Fitting a minibinder to a bacterial polyketide cyclase family protein

This site mixes aromatic and aliphatic side chains with prolines and positively charged lysines. A binder has to fit that uneven surface and repay the cost of stripping water from any polar group it covers. The target is a bacterial protein of the polyketide cyclase/dehydrase and lipid transport family, and the binder is a helical protein of 94 residues. Every structure and outcome here is a computed prediction, untested by experiment.

Target sequence: MNRLKRNYFYKGHDHSEAAWHFSFQYQTDLPVETIWPVLGRIQDWPKVDNRVAYVRINEAPAAGVAYRLKPFKTPELKMQIVKFEPPFLYSDLCRLPGAQVYFSHQLSKTGKETLIRASIEIDGPLTKFWVAVFGDKFAAGLHEQTERLLIVARGGIE

Starting binder: SSFREVARVFLELLEREERRAEGGEEEEEEEEDVEEKASELKEFLLAFLREGGDPSKKARKEMEEFLELYREYKEAVRNGNKSEFKRRLRARLQ

Computed backbone of the complex, before any changes:
Amino acid sequence: MNRLKRNYFYKGHDHSEAAWHFSFQYQTDLPVETIWPVLGRIQDWPKVDNRVAYVRINEAPAAGVAYRLKPFKTPELKMQIVKFEPPFLYSDLCRLPGAQVYFSHQLSKTGKETLIRASIEIDGPLTKFWVAVFGDKFAAGLHEQTERLLIVARGGIE
Amino acid sequence: SSFREVARVFLELLEREERRAEGGEEEEEEEEDVEEKASELKEFLLAFLREGGDPSKKARKEMEEFLELYREYKEAVRNGNKSEFKRRLRARLQ
Repeated sequence: MNRLKRNYFYKGHDHSEAAWHFSFQYQTDLPVETIWPVLGRIQDWPKVDNRVAYVRINEAPAAGVAYRLKPFKTPELKMQIVKFEPPFLYSDLCRLPGAQVYFSHQLSKTGKETLIRASIEIDGPLTKFWVAVFGDKFAAGLHEQTERLLIVARGGIE
Repeated sequence: SSFREVARVFLELLEREERRAEGGEEEEEEEEDVEEKASELKEFLLAFLREGGDPSKKARKEMEEFLELYREYKEAVRNGNKSEFKRRLRARLQ
């Protein structure tokens, strides 16, 4: 049975409480209104990120919505949207065997520019395993995702 | 050290299963099936490697050590030696 729970409990972002976390900030001259359409159109991610093979989502994006994400060279991932507050906040939960991985992107206006805060938090009994095996790839992947997002946004996809 | 931590968690899950099988433990919340959790991890790792995942050398070693540990566990279950497997694993973590 491959059912994704809609009411999954989400732990807060208090770094002192997470078993493992990684975050960074990136300042860009692009306005929030240019960046958000690339980030928030989950169905279109395969078209703008060559590391994503497909997204399968049957509802409009919103907090609580479950979907499947298939990256190339990785098994299909069970995802659930935790926060979806256009144009500022998008958070996901990825359920892995024995762990939960929280991804978050927060966009803030800084004058006419945008500050992006991106983070990963992992919890669960197998957290140390996932960090040991994939921690560097999670961190590098979040950086690469953010860079790709900005490249696409700058290229003028409307 | 990360392998030792994962092995310790696996042992802890097996010991929790044993206490539940003895009937005294209320619990919890999210029900746990050690076999199901270990099998899910095994299947995920095998699928990752088959899809051409490119783990670092260290990461591949840790995946392979878990997969070997899983095979040892399944052999022990098949032979009725689950308790001995737990004792051996506990000794390895000393």

Each mutant is compared with its parent, the best design so far. Mutations always refer to the binder.

True or false: A21K/E51L/A59N boosts predicted affinity. False; it goes down. Position 51, in binder helix 2, trades a salt bridge with target K70 for packing against T74 and P75. In helix 3, N59 adds a hydrogen bond to the backbone of target V133, while position 21 stays off the interface. The binder shifts, and the loss cannot be assigned to one mutation. The starting design remains the parent.

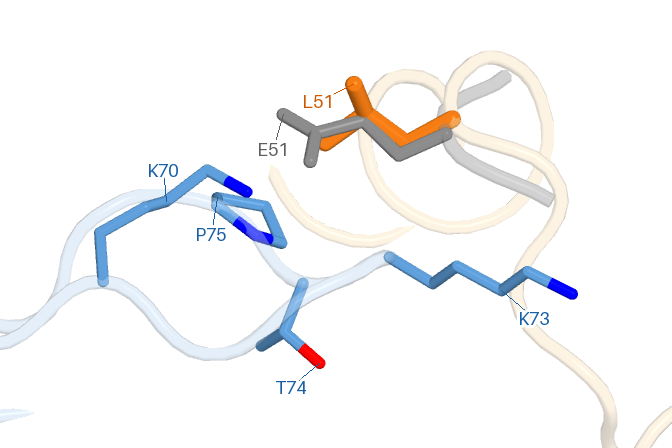
E51L, with the old side chain gray, the new one orange and target K70, K73, T74 and P75 blue. In every panel, a dashed line is a polar contact in that particular model; the text goes by what most predictions agree on, which may be fewer bonds.

Does E51P make the binder stick better? No, predicted binding is far worse. The glutamate paired with target K70 and lay against K73, whereas proline holds no lasting contact. Proline also lacks a backbone NH, so it may disturb the end of helix 2.

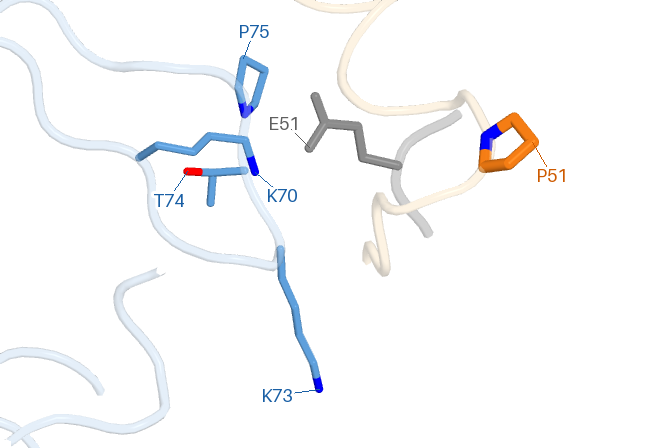
E51P beside target K70, K73, T74 and P75.

Can you tell whether E28D improves affinity? It does not; predicted affinity is steady. This binder loop residue has no stable target contact in either form, so shortening it while keeping its charge probably matters little. The parent stays.

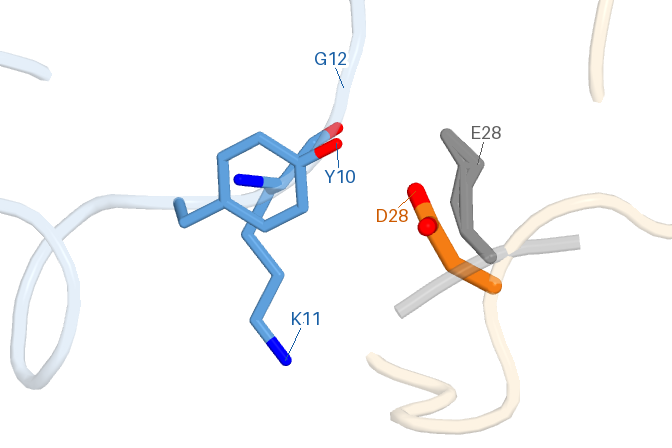
E28D near target Y10, K11 and G12, with the old binder laid onto the new pose.

Does E30G/A47S/M63K bind more tightly or more loosely than the parent? Far more loosely, by prediction. In the parent, A47 touches target P75, M63 touches target V133 and F134, and loop residue E30 has no steady partner. The mutant cannot be placed reliably on the target. Making nonpolar contact residues polar is a plausible cause.

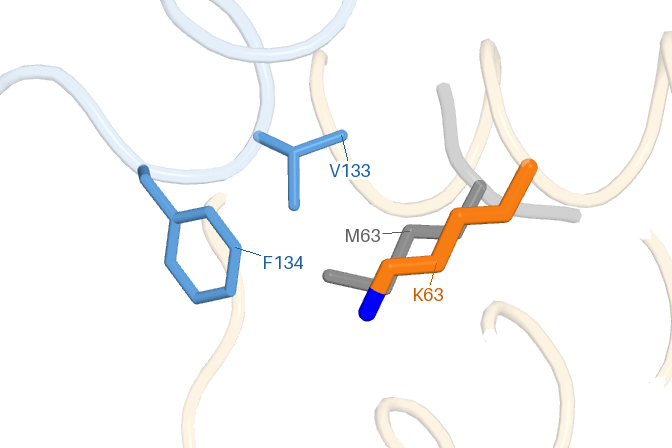
M63K with target V133 and F134.

True or false: M63K alone raises predicted affinity. False; it falls sharply. The lysine in helix 3 still reaches target V133 but loses F134. Methionine is flexible and uncharged, and a charge beside these hydrophobic residues is probably costly. This mutation is harmful even without the other two.

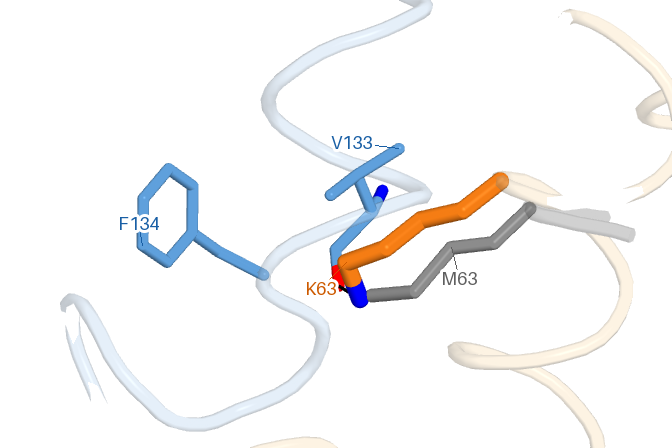
M63K beside target V133 and F134.

Would E5Y/G52R/E62F help the binder stick? No, it makes modelled binding much worse. In helix 1, Y5 replaces a salt bridge to target K128 with hydrogen bonds to the backbone of K128 and F129. Binder F62 now rests on target F129 while binder V6 loses it, and loop residue R52 finds no steady partner. The new contacts apparently fail to repay what is lost, though no single cause is isolated.

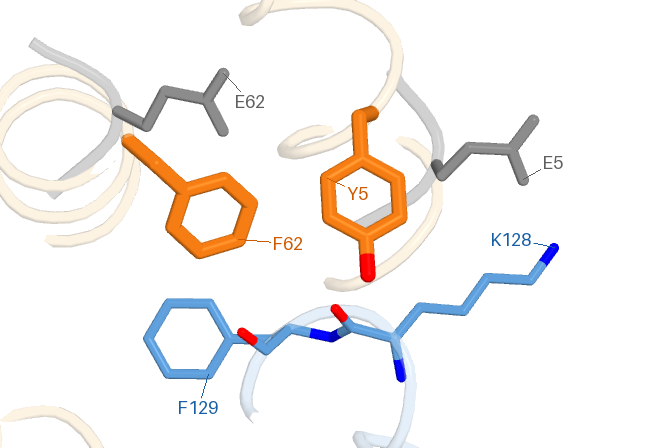
E5Y/E62F near target K128 and F129, with the old binder laid onto the new pose.

Does E40S/F44W/F48H improve affinity? No, predicted affinity drops steeply. All three sit in helix 2. In the parent, E40 meets target P97, F48 meets target P75 and F134, and F44 nestles among target P75, L77, L96, P97 and W130. No dependable bound arrangement emerges for the mutant. Tryptophan may be too large and histidine too polar, but their effects are not separated.

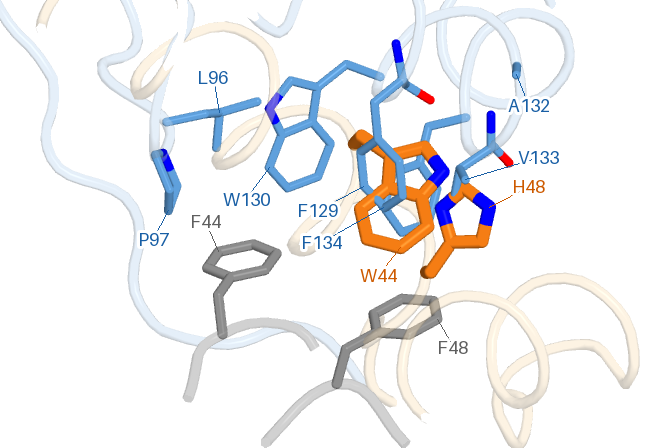
F44W/F48H laid onto the parent's pose, near target L96, P97, W130 and F134.

Is the S2A mutant a tighter or a looser binder than its parent? Tighter, the prediction says. Serine at the start of helix 1 only grazes target K128 and A132. Alanine settles against target F129, and binder V6 gains contact with target L126. A methyl group plausibly suits the aromatic ring better than a hydroxyl does, and alanine also favors helices. This mutant becomes the parent.

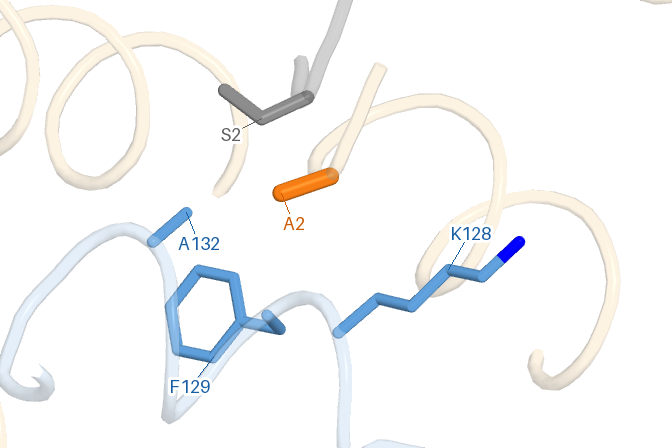
S2A beside target K128, F129 and A132.

True or false: A2Y/E30D/K37E increases predicted affinity. False; it goes far down. Y2 lies against target K128 and A132 instead of F129, and binder M63 loses target F134. D30 makes no lasting contact, and E37 only brushes target G98. Tyrosine may not fit where alanine did, although the other mutations could contribute.

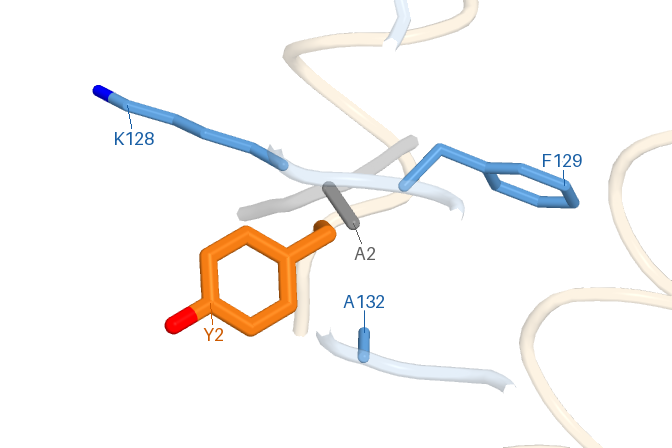
A2Y beside target K128, F129 and A132.

In your view, does L41Y/F44Y/M63F make the binder hold on better? No, computed binding is much worse. In helix 2, Y41 gives up target F129 and W130 for G98 and L126, and Y44 loses target L77 and F134. In helix 3, F63 exchanges target F134 for F129. Each side chain grows, and together they seem to spoil the fit to this hydrophobic surface.

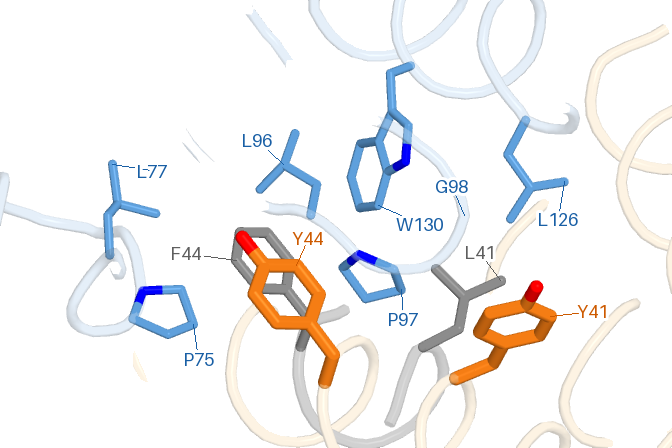
L41Y/F44Y among target P75, L77, L96, P97, G98, L126 and W130.

Can you say whether V6A/K37V/E51V improves affinity? Yes, predicted affinity improves. A6 keeps target F129 but loses L126, which V37 now skims. V51 gives up the salt bridge to target K70 and lies against K73 and T74. The binder shifts, and its E32 forms a hydrogen bond to target Y8. No one mutation can take the credit, but the salt bridge appears dispensable. All three are carried forward.

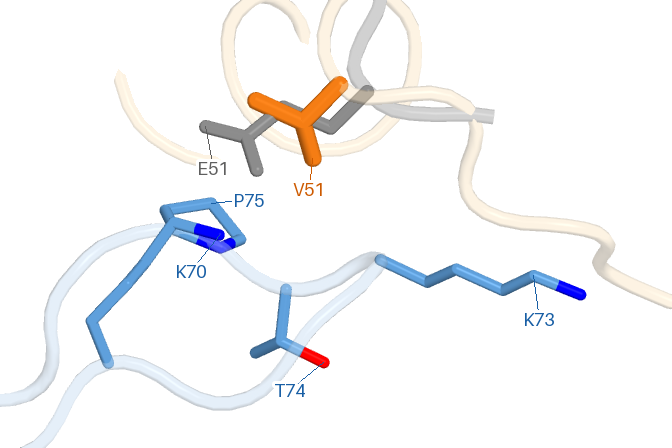
E51V beside target K70, K73, T74 and P75.

Does A2H/E5R/V37W tighten or loosen binding relative to the parent? It is predicted to loosen it greatly. H2 adds contact with target K128, while W37 barely reaches the surface. R5 forms a salt bridge with target E17 but brings its positive charge close to target K128. The binder moves, and its A6 loses target F129. Repulsion and added bulk may both play a part.

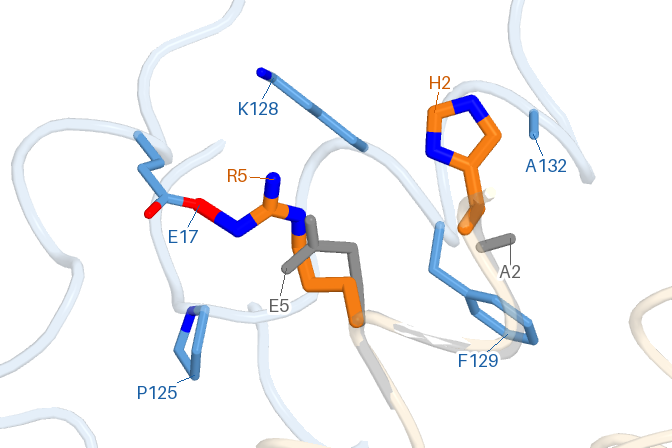
A2H/E5R near target E17, K128, F129 and A132, with the old binder laid onto the new pose.

True or false: L41D boosts predicted affinity. False; it plunges. The parent's leucine sits against target P97, F129 and W130, and the mutant has no trustworthy placement. Aspartate would have to shed water among these rings with no positive partner, which probably explains the loss.

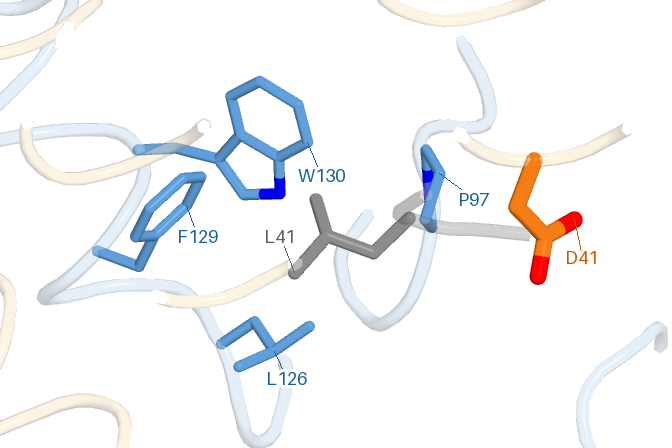
L41D laid onto the parent's pose, near target P97, L126, F129 and W130.

Does V37G/V51A/A59D make the binder stick better? No, predicted binding is far worse. G37 loses a faint contact with target L126, A51 still meets target K73 and T74, and D59 still meets target V133. The binder shifts and loses its hydrogen bond to target Y8. These modest changes hardly explain so large a drop. Glycine may weaken helix 2, and aspartate may sit poorly against valine.

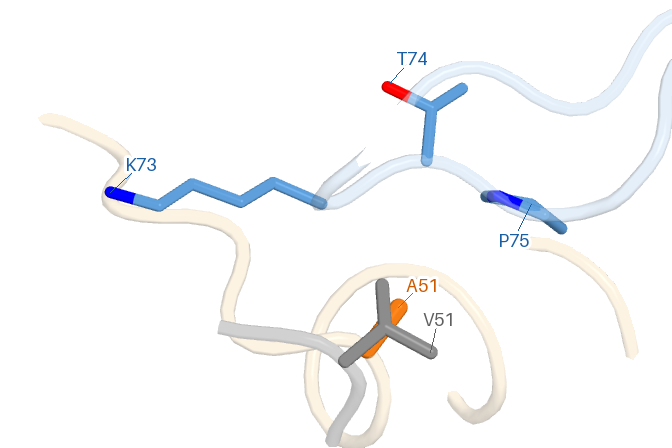
V51A beside target K73, T74 and P75.

Would E28Q/E30D/V51L improve affinity? Yes, computed affinity improves. L51 keeps target K73 and T74 and extends to P75. In the binder loop, position 30 leaves target R6 to touch K11 and hydrogen bond with H13, while Q28 has no steady partner. Binder M63 regains target V133. Leucine's longer reach and the new loop contacts could both help, though L51 and D30 each appeared earlier in a losing combination. This mutant becomes the parent.

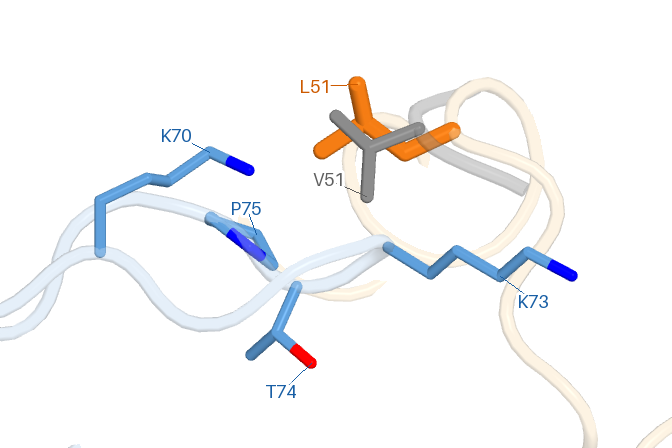
V51L beside target K70, K73, T74 and P75.

Will E5Y/V37A/A59N bind more tightly or more loosely than the parent? Much more loosely, as modelled. Y5 moves from target K128 to A132, A37 stays at the fringe, and N59 again hydrogen bonds to the backbone of target V133. The binder shifts, and its A2 and A6 both leave target F129. Disturbed packing along helix 1 may outweigh the new bond.

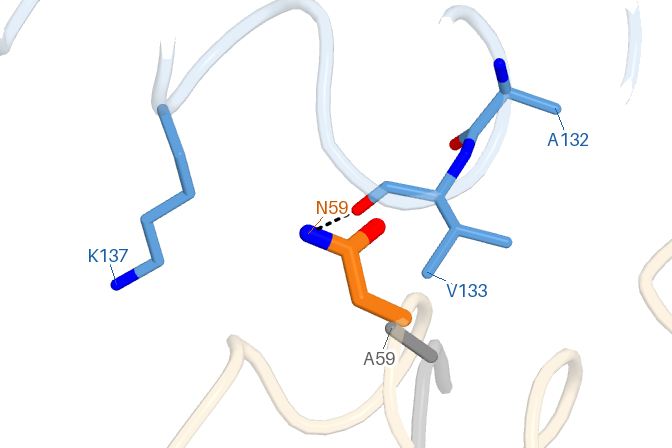
A59N beside target A132, V133 and K137.

True or false: A2F raises predicted affinity. False; it falls a long way. Phenylalanine touches target A132 and gives up alanine's contact with target F129. Both side chains are nonpolar, so this single mutation points to size as the likely problem.

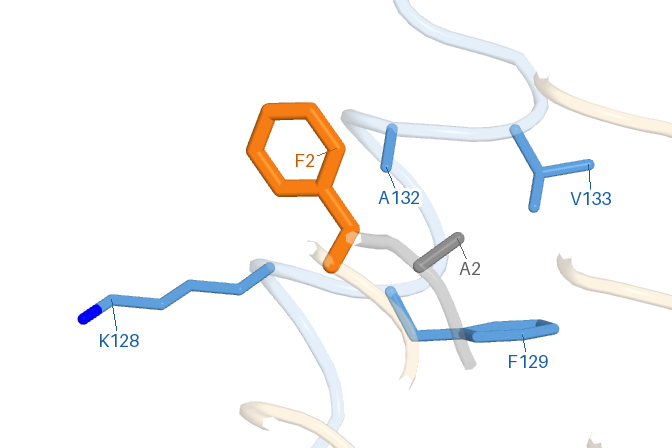
A2F beside target K128, F129, A132 and V133.

Does A2S/L13E/L51D give the binder a better grip? No, it makes predicted binding worse. S2 only skims target K128, F129 and A132. D51 keeps target K73 but loses T74 and P75, position 13 remains without a steady contact, and the binder shifts. The result fits the earlier preference for alanine over serine, although lost packing at position 51 may also matter.

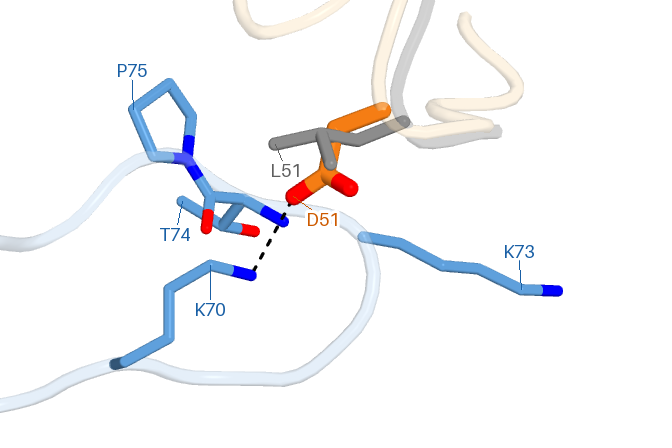
L51D beside target K70, K73, T74 and P75.

The best design overall carries S2A/V6A/E28Q/E30D/K37V/E51L and is predicted to bind far better than the starting design.

Final binder: SAFREAARVFLELLEREERRAEGGEEEQEDEEDVEEVASELKEFLLAFLRLGGDPSKKARKEMEEFLELYREYKEAVRNGNKSEFKRRLRARLQ

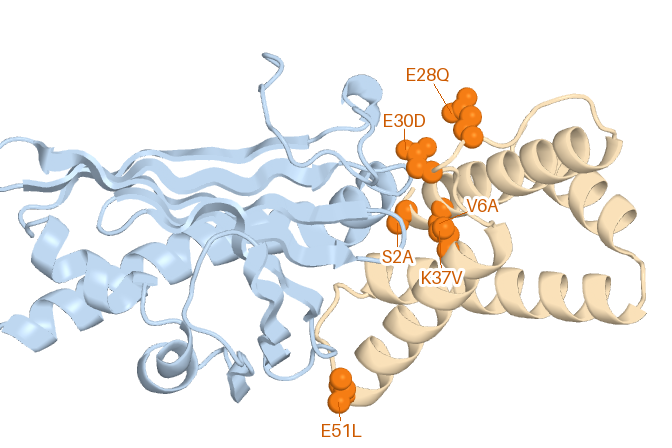
The final complex, with the target pale blue, the binder pale orange and side chains that differ from the start as orange spheres.

The predictions favor a closely fitted hydrophobic center. On binder helix 2, L41 meets target F129 and W130, L45 meets target F129, F44 lies among target P75, L77, L96, P97 and W130, and F48 spans target P75 and F134. On helix 3, A59 and M63 cover target V133, with the methionine also reaching F134. Aspartate at binder position 41 or lysine at 63 is enough to cause a large predicted loss. Larger aromatics in this center and polar residues at 59 also fare badly, though they appear only in combinations.

At the edges, the predictions favor a small nonpolar residue at binder position 2, where alanine fits against target F129 and outperforms both serine and phenylalanine. Valine or leucine at binder position 51, against target K73 and T74, features in improved designs, as do binder A6, V37 and D30, but their individual contributions are unknown. Binder E5 is worth keeping beside target K128, since every combination that replaces it loses ground. The changes to avoid, as modelled, are charge in the hydrophobic center, bulk at position 2 and proline at position 51.